# Shaping a minibinder to the hydrogenase maturation factor HypA

A phenylalanine in a loop of HypA was the landmark of this binding site, with side chains from both helices of a binder gathered near it. The target was the hydrogenase maturation factor HypA from Nitrospirota, and the binder was a 67-residue miniprotein. All structures and binding outcomes here were predictions from modeling, not measurements.

Target sequence: MHELYIAQSILDSAVSHCLESGCNRIESVTIQVGLASGVMSEALNFAFDAIKAGTIAETASLITEKVAPECVCKNCAQIFEPTDSFILICPECQSTDVSITKGFELQMLCLEAI

Starting binder: QRRRIPLGGASLADAFAEALIAAVEDGEPFPLQIYLALFEHLLDNSPDLSEENRARLRRYRAEFRAR

Predicted starting complex, target first:
């Protein structure tokens, strides 16, 4: 996943909201990242750290809150957590007609600023 | 004065779409079902997607469904 696109959007939004609130230095930005999103939090942190220099977020920490994936089987309605390999087979009825209902989150939750 | 500024789950939908599209174009090895689920998620749950990215995601969804 190309986390630089996401990091740039986070930085731009955080700077904008910080300034609108009358603050001028960001201490942290907290985001929600679903584990089925394909976004690697370590890569996202690396990208954010690479672009924050020279901005009001220069010393900020990017904090990621991870959301575990959850699936529902469309055949038997069983709710289950998929494996790390993302082989989407219902553990009760072995159907492949499965939807991921959690784990795609990518949202900004809050920032801390001065 | 330190302040906590809530962002209310402000959307990163276009950035997510652009990252996903770039992953598709670079051939990153996600399972087919995961790519399809990500296309569906963004298309169904992101009213603030740009028209350009929405069209690109629809095109890739159709392509991957044909595989």
């Amino acid at each position: 996943m190309h986390e630089l696109y996401i990091a740039q959007s986070i930085l731009d939004s955080a700077v904008s909201h910080c300034l609108e609130s009358g603050c001028n230095r960001i201490e942290s930005v907290t985001i929600q990242v679903g584990l089925a999103s394909g976004v690697m939090s370590e890569a996202l942190n690396f990208a954010f750290d690479a672009i924050k220099a020279g901005t009001i977020a220069e010393t900020a920490s990017l904090i990621t809150e991870k959301v575990a994936p959850e699936c529902v089987c469309k055949n038997c309605a069983q709710i289950f957590e998929p494996t790390d390999s993302f082989i989407l087979i219902c553990p009760e009825c072995q159907s492949t007609d499965v939807s991921i209902t959690k784990g795609f989150e990518l949202q900004m939750l809050c920032l801390e600023a001065i | 004065q330190r302040r906590r500024i809530p962002l209310g789950g402000a959307s990163l939908a276009d950035a997510f779409a652009e990252a996903l599209i770039a992953a598709v174009e670079d051939g990153e090895p996600f399972p087919l079902q995961i790519y399809l689920a990500l296309f569906e998620h963004l298309l169904d749950n992101s009213p603030d997607l740009s028209e350009e990215n929405r069209a690109r995601l629809r095109r890739y969804r159709a392509e991957f469904r044909a595989r």

That phenylalanine, target F104, lay against the binder's second helix. The binder's first helix covered target M1, H2, Y5 and I6, while its opening strand paired with the target strand around L109 to A113. Each variant was built on the current lead, the best design up to that point. Mutations always refer to the binder.

## The strand edge and the first helix

The first variant was R2→F/F16→I/A22→L/I34→D. Binder R2 had formed salt bridges with target E27 and E112, while F16 touched target S37 and L106, A22 met target H2, and I34 rested on target F86. The predicted effect on binding was a large reduction. F2 lay against the glutamates without pairing their charges, I16 lost target S37, and D34 made no lasting contact, although L22 added target Y5. Lost charge pairing and thinner hydrophobic packing were plausible causes, but no mutation could be singled out.

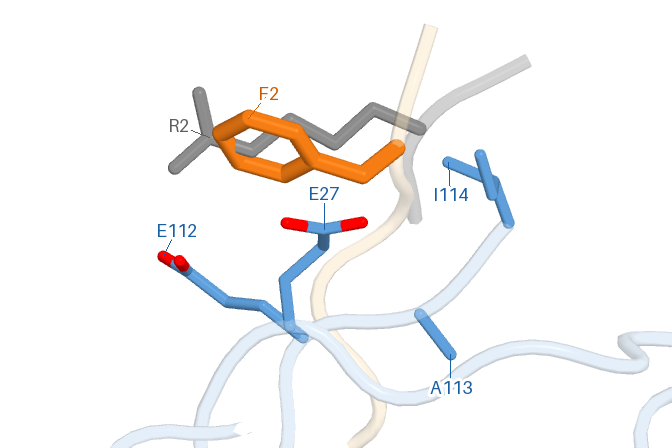
R2→F near target E27, E112, A113 and I114, with the old side chain gray, the new one orange and target residues blue. Throughout, dashed lines are the polar contacts of just the one model drawn; the text goes by what most predictions agree on, which may be fewer bonds.

Next came R4→K/L12→V/A19→G/L20→I. Binder R4 had touched target C110, and L12 sat among target S9, I10, L106, Q107 and M108. Binder A19 nestled against target M1, H2, Y5 and I6, and L20 grazed M1. Our calculations indicated that the set strongly disfavored complex formation. K4 and I20 kept similar contacts, but V12 lost target Q107 and G19 only skimmed M1 and H2. The smaller side chains probably left gaps, and glycine may also have loosened the helix.

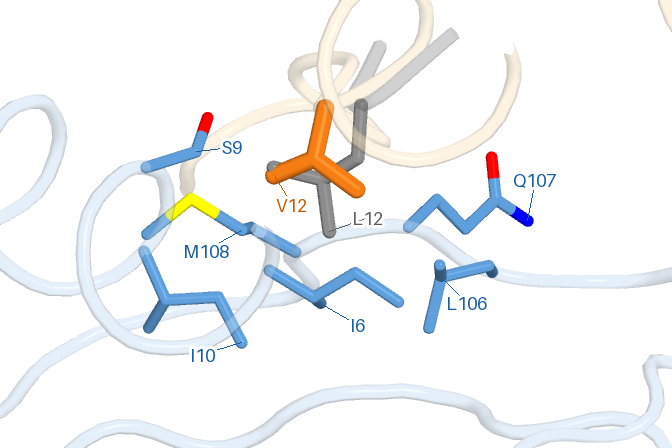
L12→V among target I6, S9, I10, L106, Q107 and M108.

F16→W/A19→S changed the phenylalanine on target S37 and L106 and the alanine against the target's N-terminus. Introducing the pair increased the predicted affinity, and this variant became the current lead. W16 kept the old contacts, reached target F104 and hydrogen-bonded to the backbone of target S37. S19 preserved its packing and bonded to the backbone of target H2. Tryptophan offers a broader ring with an NH donor, and serine adds a hydroxyl with little bulk. Either or both could have supplied the gain.

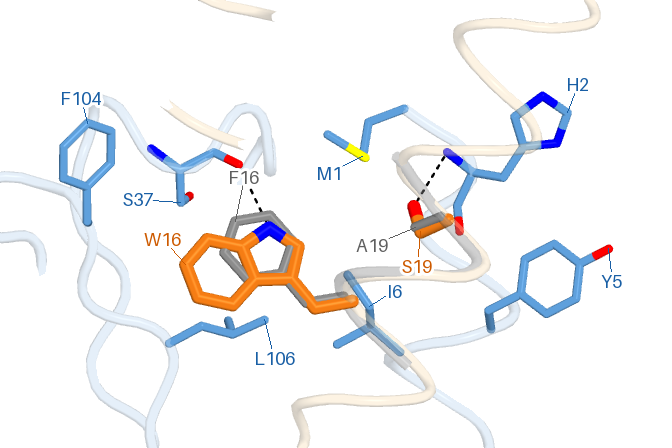
A19→S and F16→W with target M1, H2, Y5, I6, S37, F104 and L106.

In P6→R/A15→G, the binder's proline had only brushed target H17, L109 and C110, while the alanine rested on target I6. Against the current lead, the pair was predicted to leave a poorer binder. R6 and G15 made only glancing contacts, and new bonds elsewhere, from binder R4 to target E112 and binder G9 to target M108, did not compensate. Losing alanine's methyl group may have cost packing, and both mutations could have made the backbone more flexible.

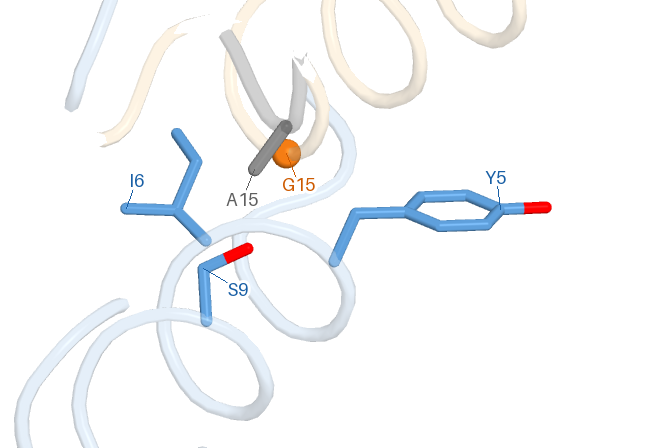
A15→G beside target Y5, I6 and S9.

## The loops around target S37 and F104

L38→R replaced a leucine lying against target S37 and F104. For predicted binding, it was inconsequential, and the lead was retained. R38 kept both contacts and added hydrogen bonds to the backbone of target A36 and S37. Arginine's long stem can pack much as leucine does, but the cost of drawing its charged tip out of water may have offset the new bonds.

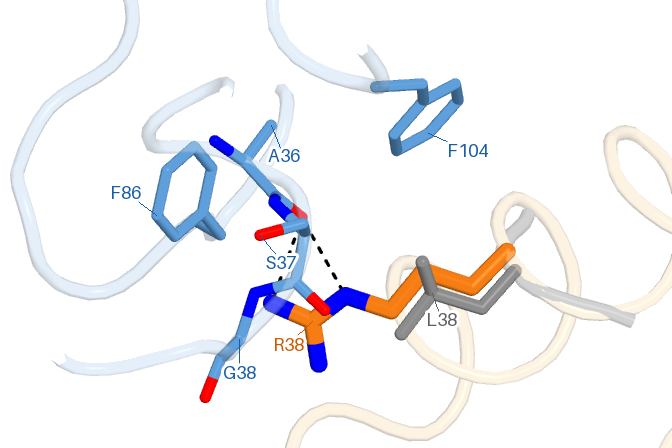
L38→R with target A36, S37, G38, F86 and F104.

The same mutation returned in A22→Y/E28→T/F30→S/L38→R. Besides the leucine's contacts, binder A22 had touched target H2, E28 had hydrogen-bonded to target M1 and H2, and F30 had covered target M1 and G38. The modeled variant bound about as well as the lead and was set aside. T28 and S30 let go of the target, Y22 added target Y5, and R38 repeated its backbone bonds. Either the contacts of this binder loop mattered little, or gains elsewhere masked their loss.

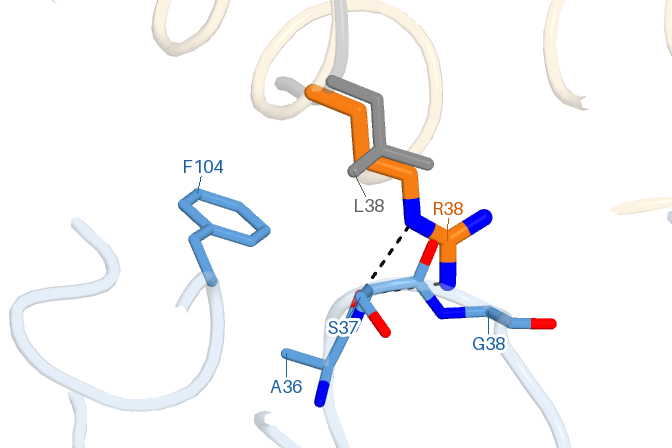
L38→R near target A36, S37, G38 and F104.

## The paired strands and the rim at target Y5

A10→L enlarged an alanine that had scarcely reached target S13, H17 and M108. Its predicted effect, judged against the current lead, was neutral. L10 leaned on target M108, and the backbones of binder G9 and L10 both hydrogen-bonded to that residue. The contacts did not explain why this closer pairing brought no gain.

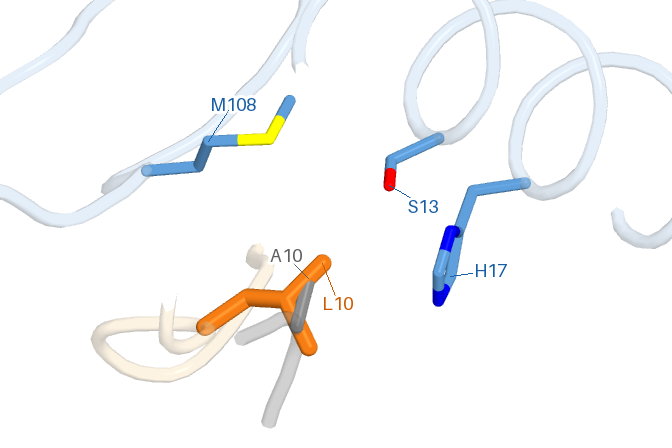
A10→L near target S13, H17 and M108.

R3→W/P31→E altered two distant positions. Binder R3 had bonded to the backbones of target S21 and A113 and touched C23, whereas P31 grazed target S85. Our calculations indicated that the pair was neutral toward complex formation. W3 lost the S21 bond but retained the other contacts, and E31 stayed peripheral. Strand pairing runs through backbone atoms, which probably let position 3 accept a very different side chain.

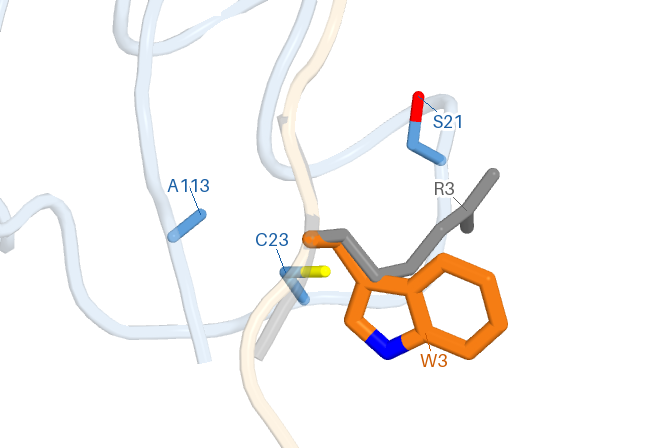
R3→W beside target S21, C23 and A113.

E18→K reversed the charge of a binder residue resting on target Y5. Introducing it increased the predicted affinity, and it joined W16 and S19 in the current lead. K18 touched the same tyrosine and nothing new, so the contacts alone gave no explanation. Lysine may have suited the aromatic ring or the target's overall acidic character better than glutamate did.

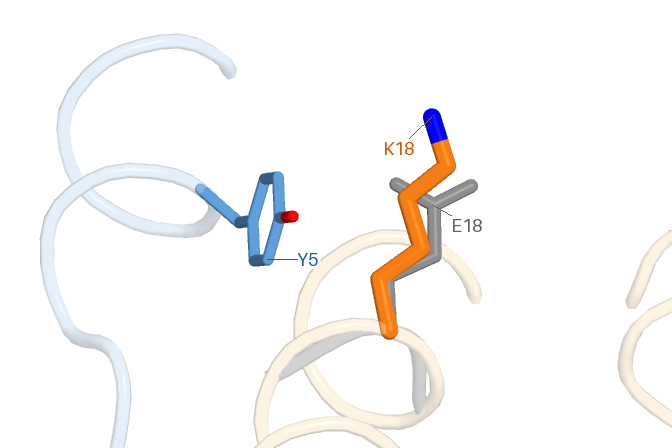
E18→K against target Y5.

A10→L was then tried on this lead, where the alanine again lay just within reach of target S13, H17 and M108. The mutation was predicted to leave binding essentially unchanged. Packing on target M108 and the backbone bonds from binder G9 and L10 reappeared, so the arrangement was reproducible but offered no evident advantage by itself.

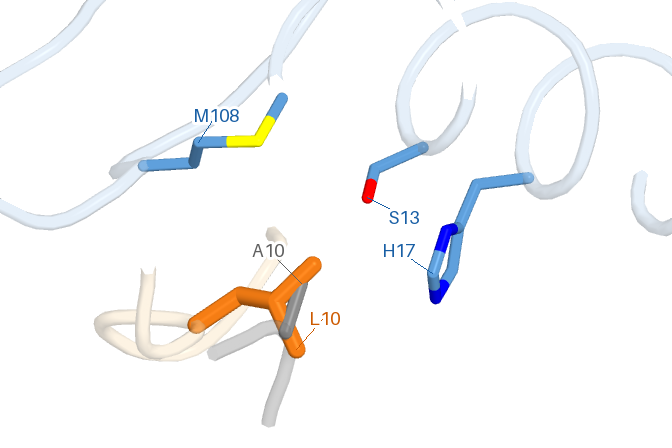
A10→L with target S13, H17 and M108.

## Between target M1 and S37

L38→R was also revisited, again replacing the leucine on target S37 and F104. For modeled binding, it made no appreciable difference. R38 bonded to the backbone of target A36 and S37, while binder F30 left target M1 and G38 and binder H41 lost its bond to target F104. The interface seemed to have traded some contacts for others.

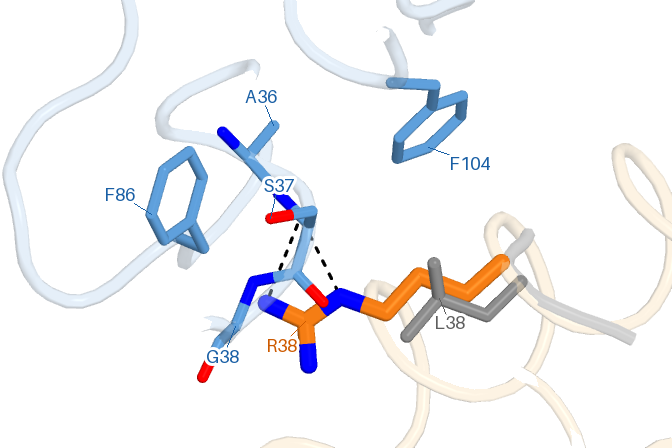
L38→R among target A36, S37, G38, F86 and F104.

L20→H changed a leucine that in this lead packed against target M1. The prediction was that it made the binder bind worse, and it was dropped. H20 hydrogen-bonded to the backbone of target S37 and touched G38, but binder positions 19, 20 and 30 all lost contact with target M1. A polar ring probably suited the methionine's surroundings less well than leucine, and the new hydrogen bond did not make up the difference.

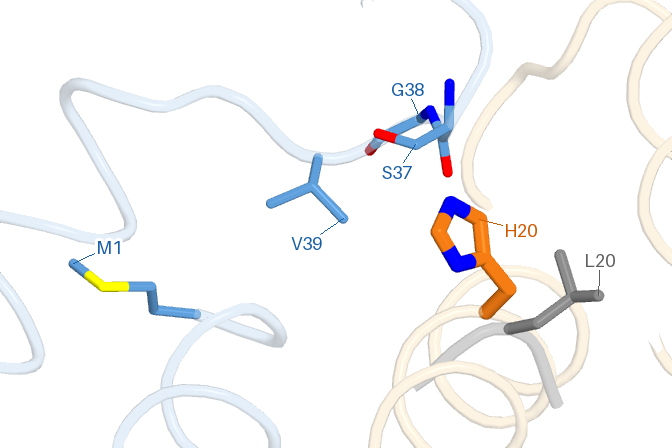
L20→H near target M1, S37, G38 and V39.

## Along target M108 to L111

R4→Q/L7→V/L12→F/A22→F followed. Binder R4 had touched target C110, and L7 spanned target H17 and M108 through L111. Binder L12 occupied its pocket between target I10 and L106, and A22 touched target H2. The predicted effect on binding was a reduction. V7 kept its backbone bond to target L109 but stopped packing on L109 and L111. Q4 and F12 retained their partners, and F22 added target Y5. Valine's shorter reach was a likely cause, though the aromatic replacements could also have fitted poorly.

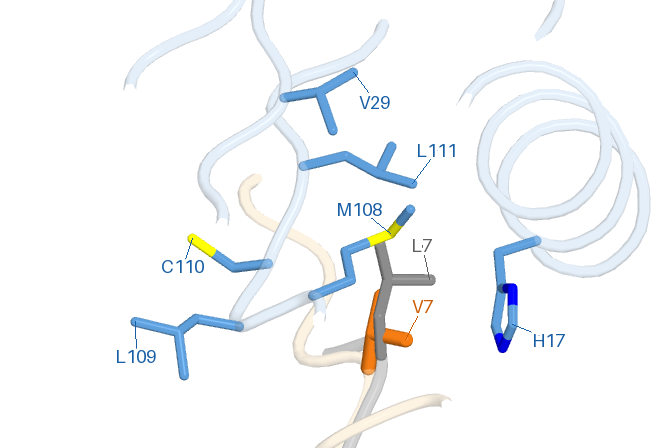
L7→V with target H17, V29, M108, L109, C110 and L111.

R4→Q was next examined alone, replacing the arginine beside target C110. Our calculations indicated that it neither favored nor disfavored complex formation. Q4 made the same contact, suggesting that the charge was dispensable and that the preceding loss came from the other mutations.

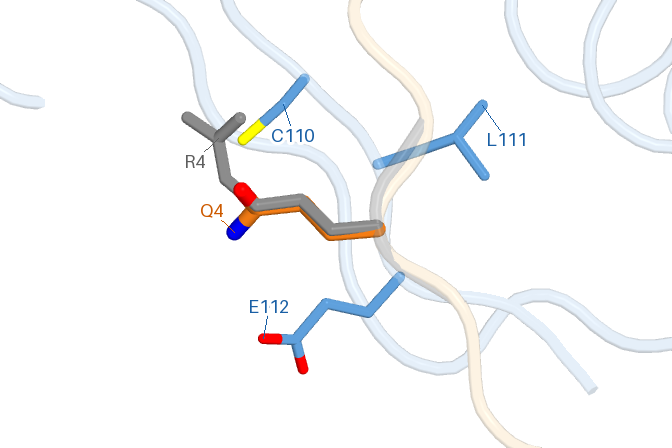
R4→Q beside target C110, L111 and E112.

## The second helix and its surroundings

A10→L/L32→R/L38→R/R67→Q combined familiar and untried mutations. Binder A10 had grazed target S13, H17 and M108, and L38 had lain on target S37 and F104. Binder L32 and R67 had no stable target contacts. Introducing the set increased the predicted affinity, and all of it passed into the current lead.

L10 and R38 made their usual contacts, while R32 and Q67 stayed clear of the target. Binder L12 gained a backbone bond to target L106, and binder Q33 bonded to the backbone of target T96. Since A10→L and L38→R had each been neutral alone, the gain may have come from their combination or from indirect effects of the other mutations.

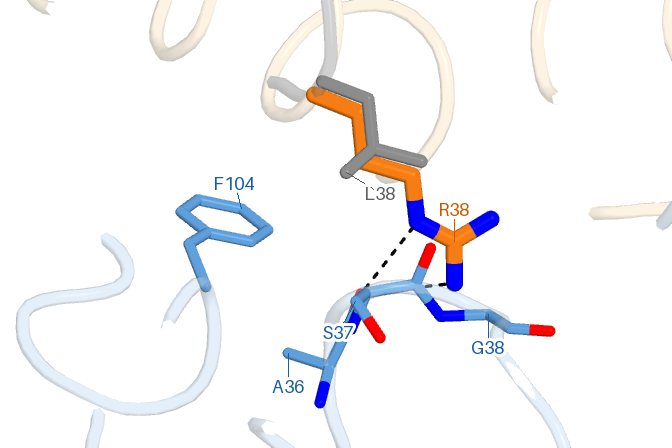
L38→R against target A36, S37, G38 and F104.

Next was I5→V/L12→Y/W16→F/A37→F. Binder I5 had touched target S21 and L111, L12 had filled its pocket beside target I10, W16 had bonded to target S37 and touched F104, and A37 had also rested on F104. Against the current lead, this set was predicted to leave a much poorer binder. V5 lost target S21, and Y12 gave up target I10 while bonding to S13. F16 lost the hydrogen bond and target F104, though it gained M1 and V39. F37 met target L88 and I100 instead of F104. Disrupted packing at several sites probably contributed, but the blame could not be divided.

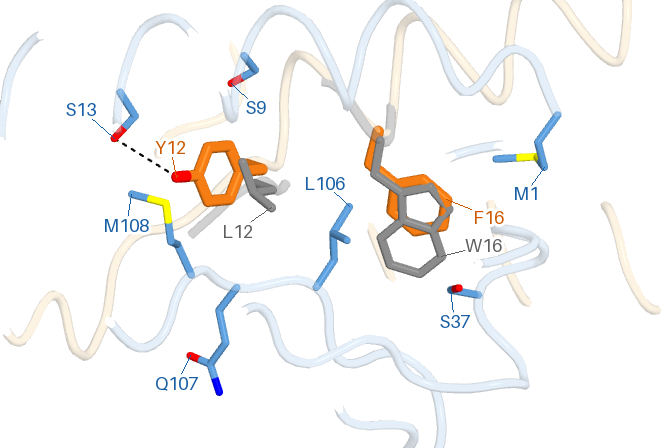
L12→Y and W16→F with target M1, S9, S13, S37, L106, Q107 and M108.

P31→F replaced a binder proline at the fringe of target S85, F86 and I87. For predicted binding, it was inconsequential, and the lead stood. F31 settled against target S85 alone. Together with the earlier glutamate, this suggested a peripheral position that was indifferent to side-chain chemistry.

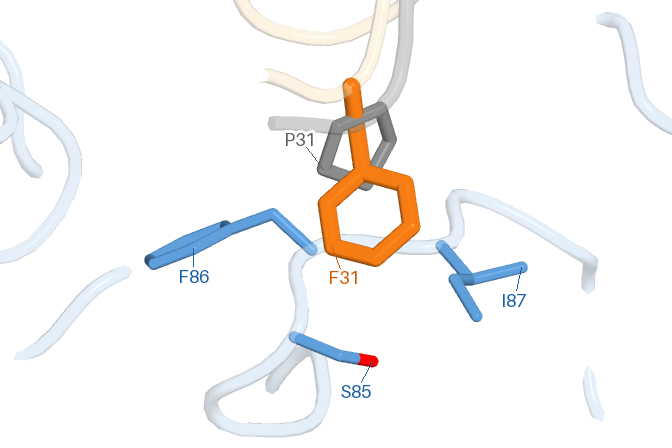
P31→F near target S85, F86 and I87.

## The interface as a whole

The best design overall carried A10→L/F16→W/E18→K/A19→S/L32→R/L38→R/R67→Q. It was predicted to bind far better than the starting design, with a confidently modeled interface.

Final binder: QRRRIPLGGLSLADAWAKSLIAAVEDGEPFPRQIYLARFEHLLDNSPDLSEENRARLRRYRAEFRAQ

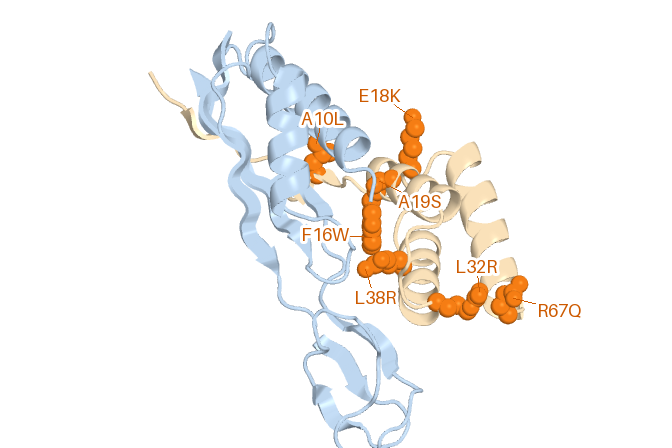
The final complex, with the target pale blue, the binder pale orange and side chains that differ from the start as orange spheres.

The predictions favored a binder strand paired along target M108 to A113, with I5, L7 and L12 supplying aliphatic packing and R2 facing target E27 and E112. On the first helix, they favored tryptophan at 16 to bridge target S37, F104 and L106, together with a small serine at 19 by target H2. Lysine at 18, beside target Y5, was the only mutation shown to help on its own. On the second helix, I34, A37, R38 and H41 surrounded target F104, with leucine and arginine comparable at 38. Binder positions 3, 4 and 31 appeared tolerant.

The predictions argued against histidine at binder position 20. Less certainly, because these came in groups, they disfavored glycine at 15 or 19, valine at 5 or 7, a smaller or aromatic residue at 12, aspartate at 34, phenylalanine at 37 and the loss of R2. Overall, they favored preserving close hydrophobic packing, since extra hydrogen bonds alone did not reliably improve modeled binding.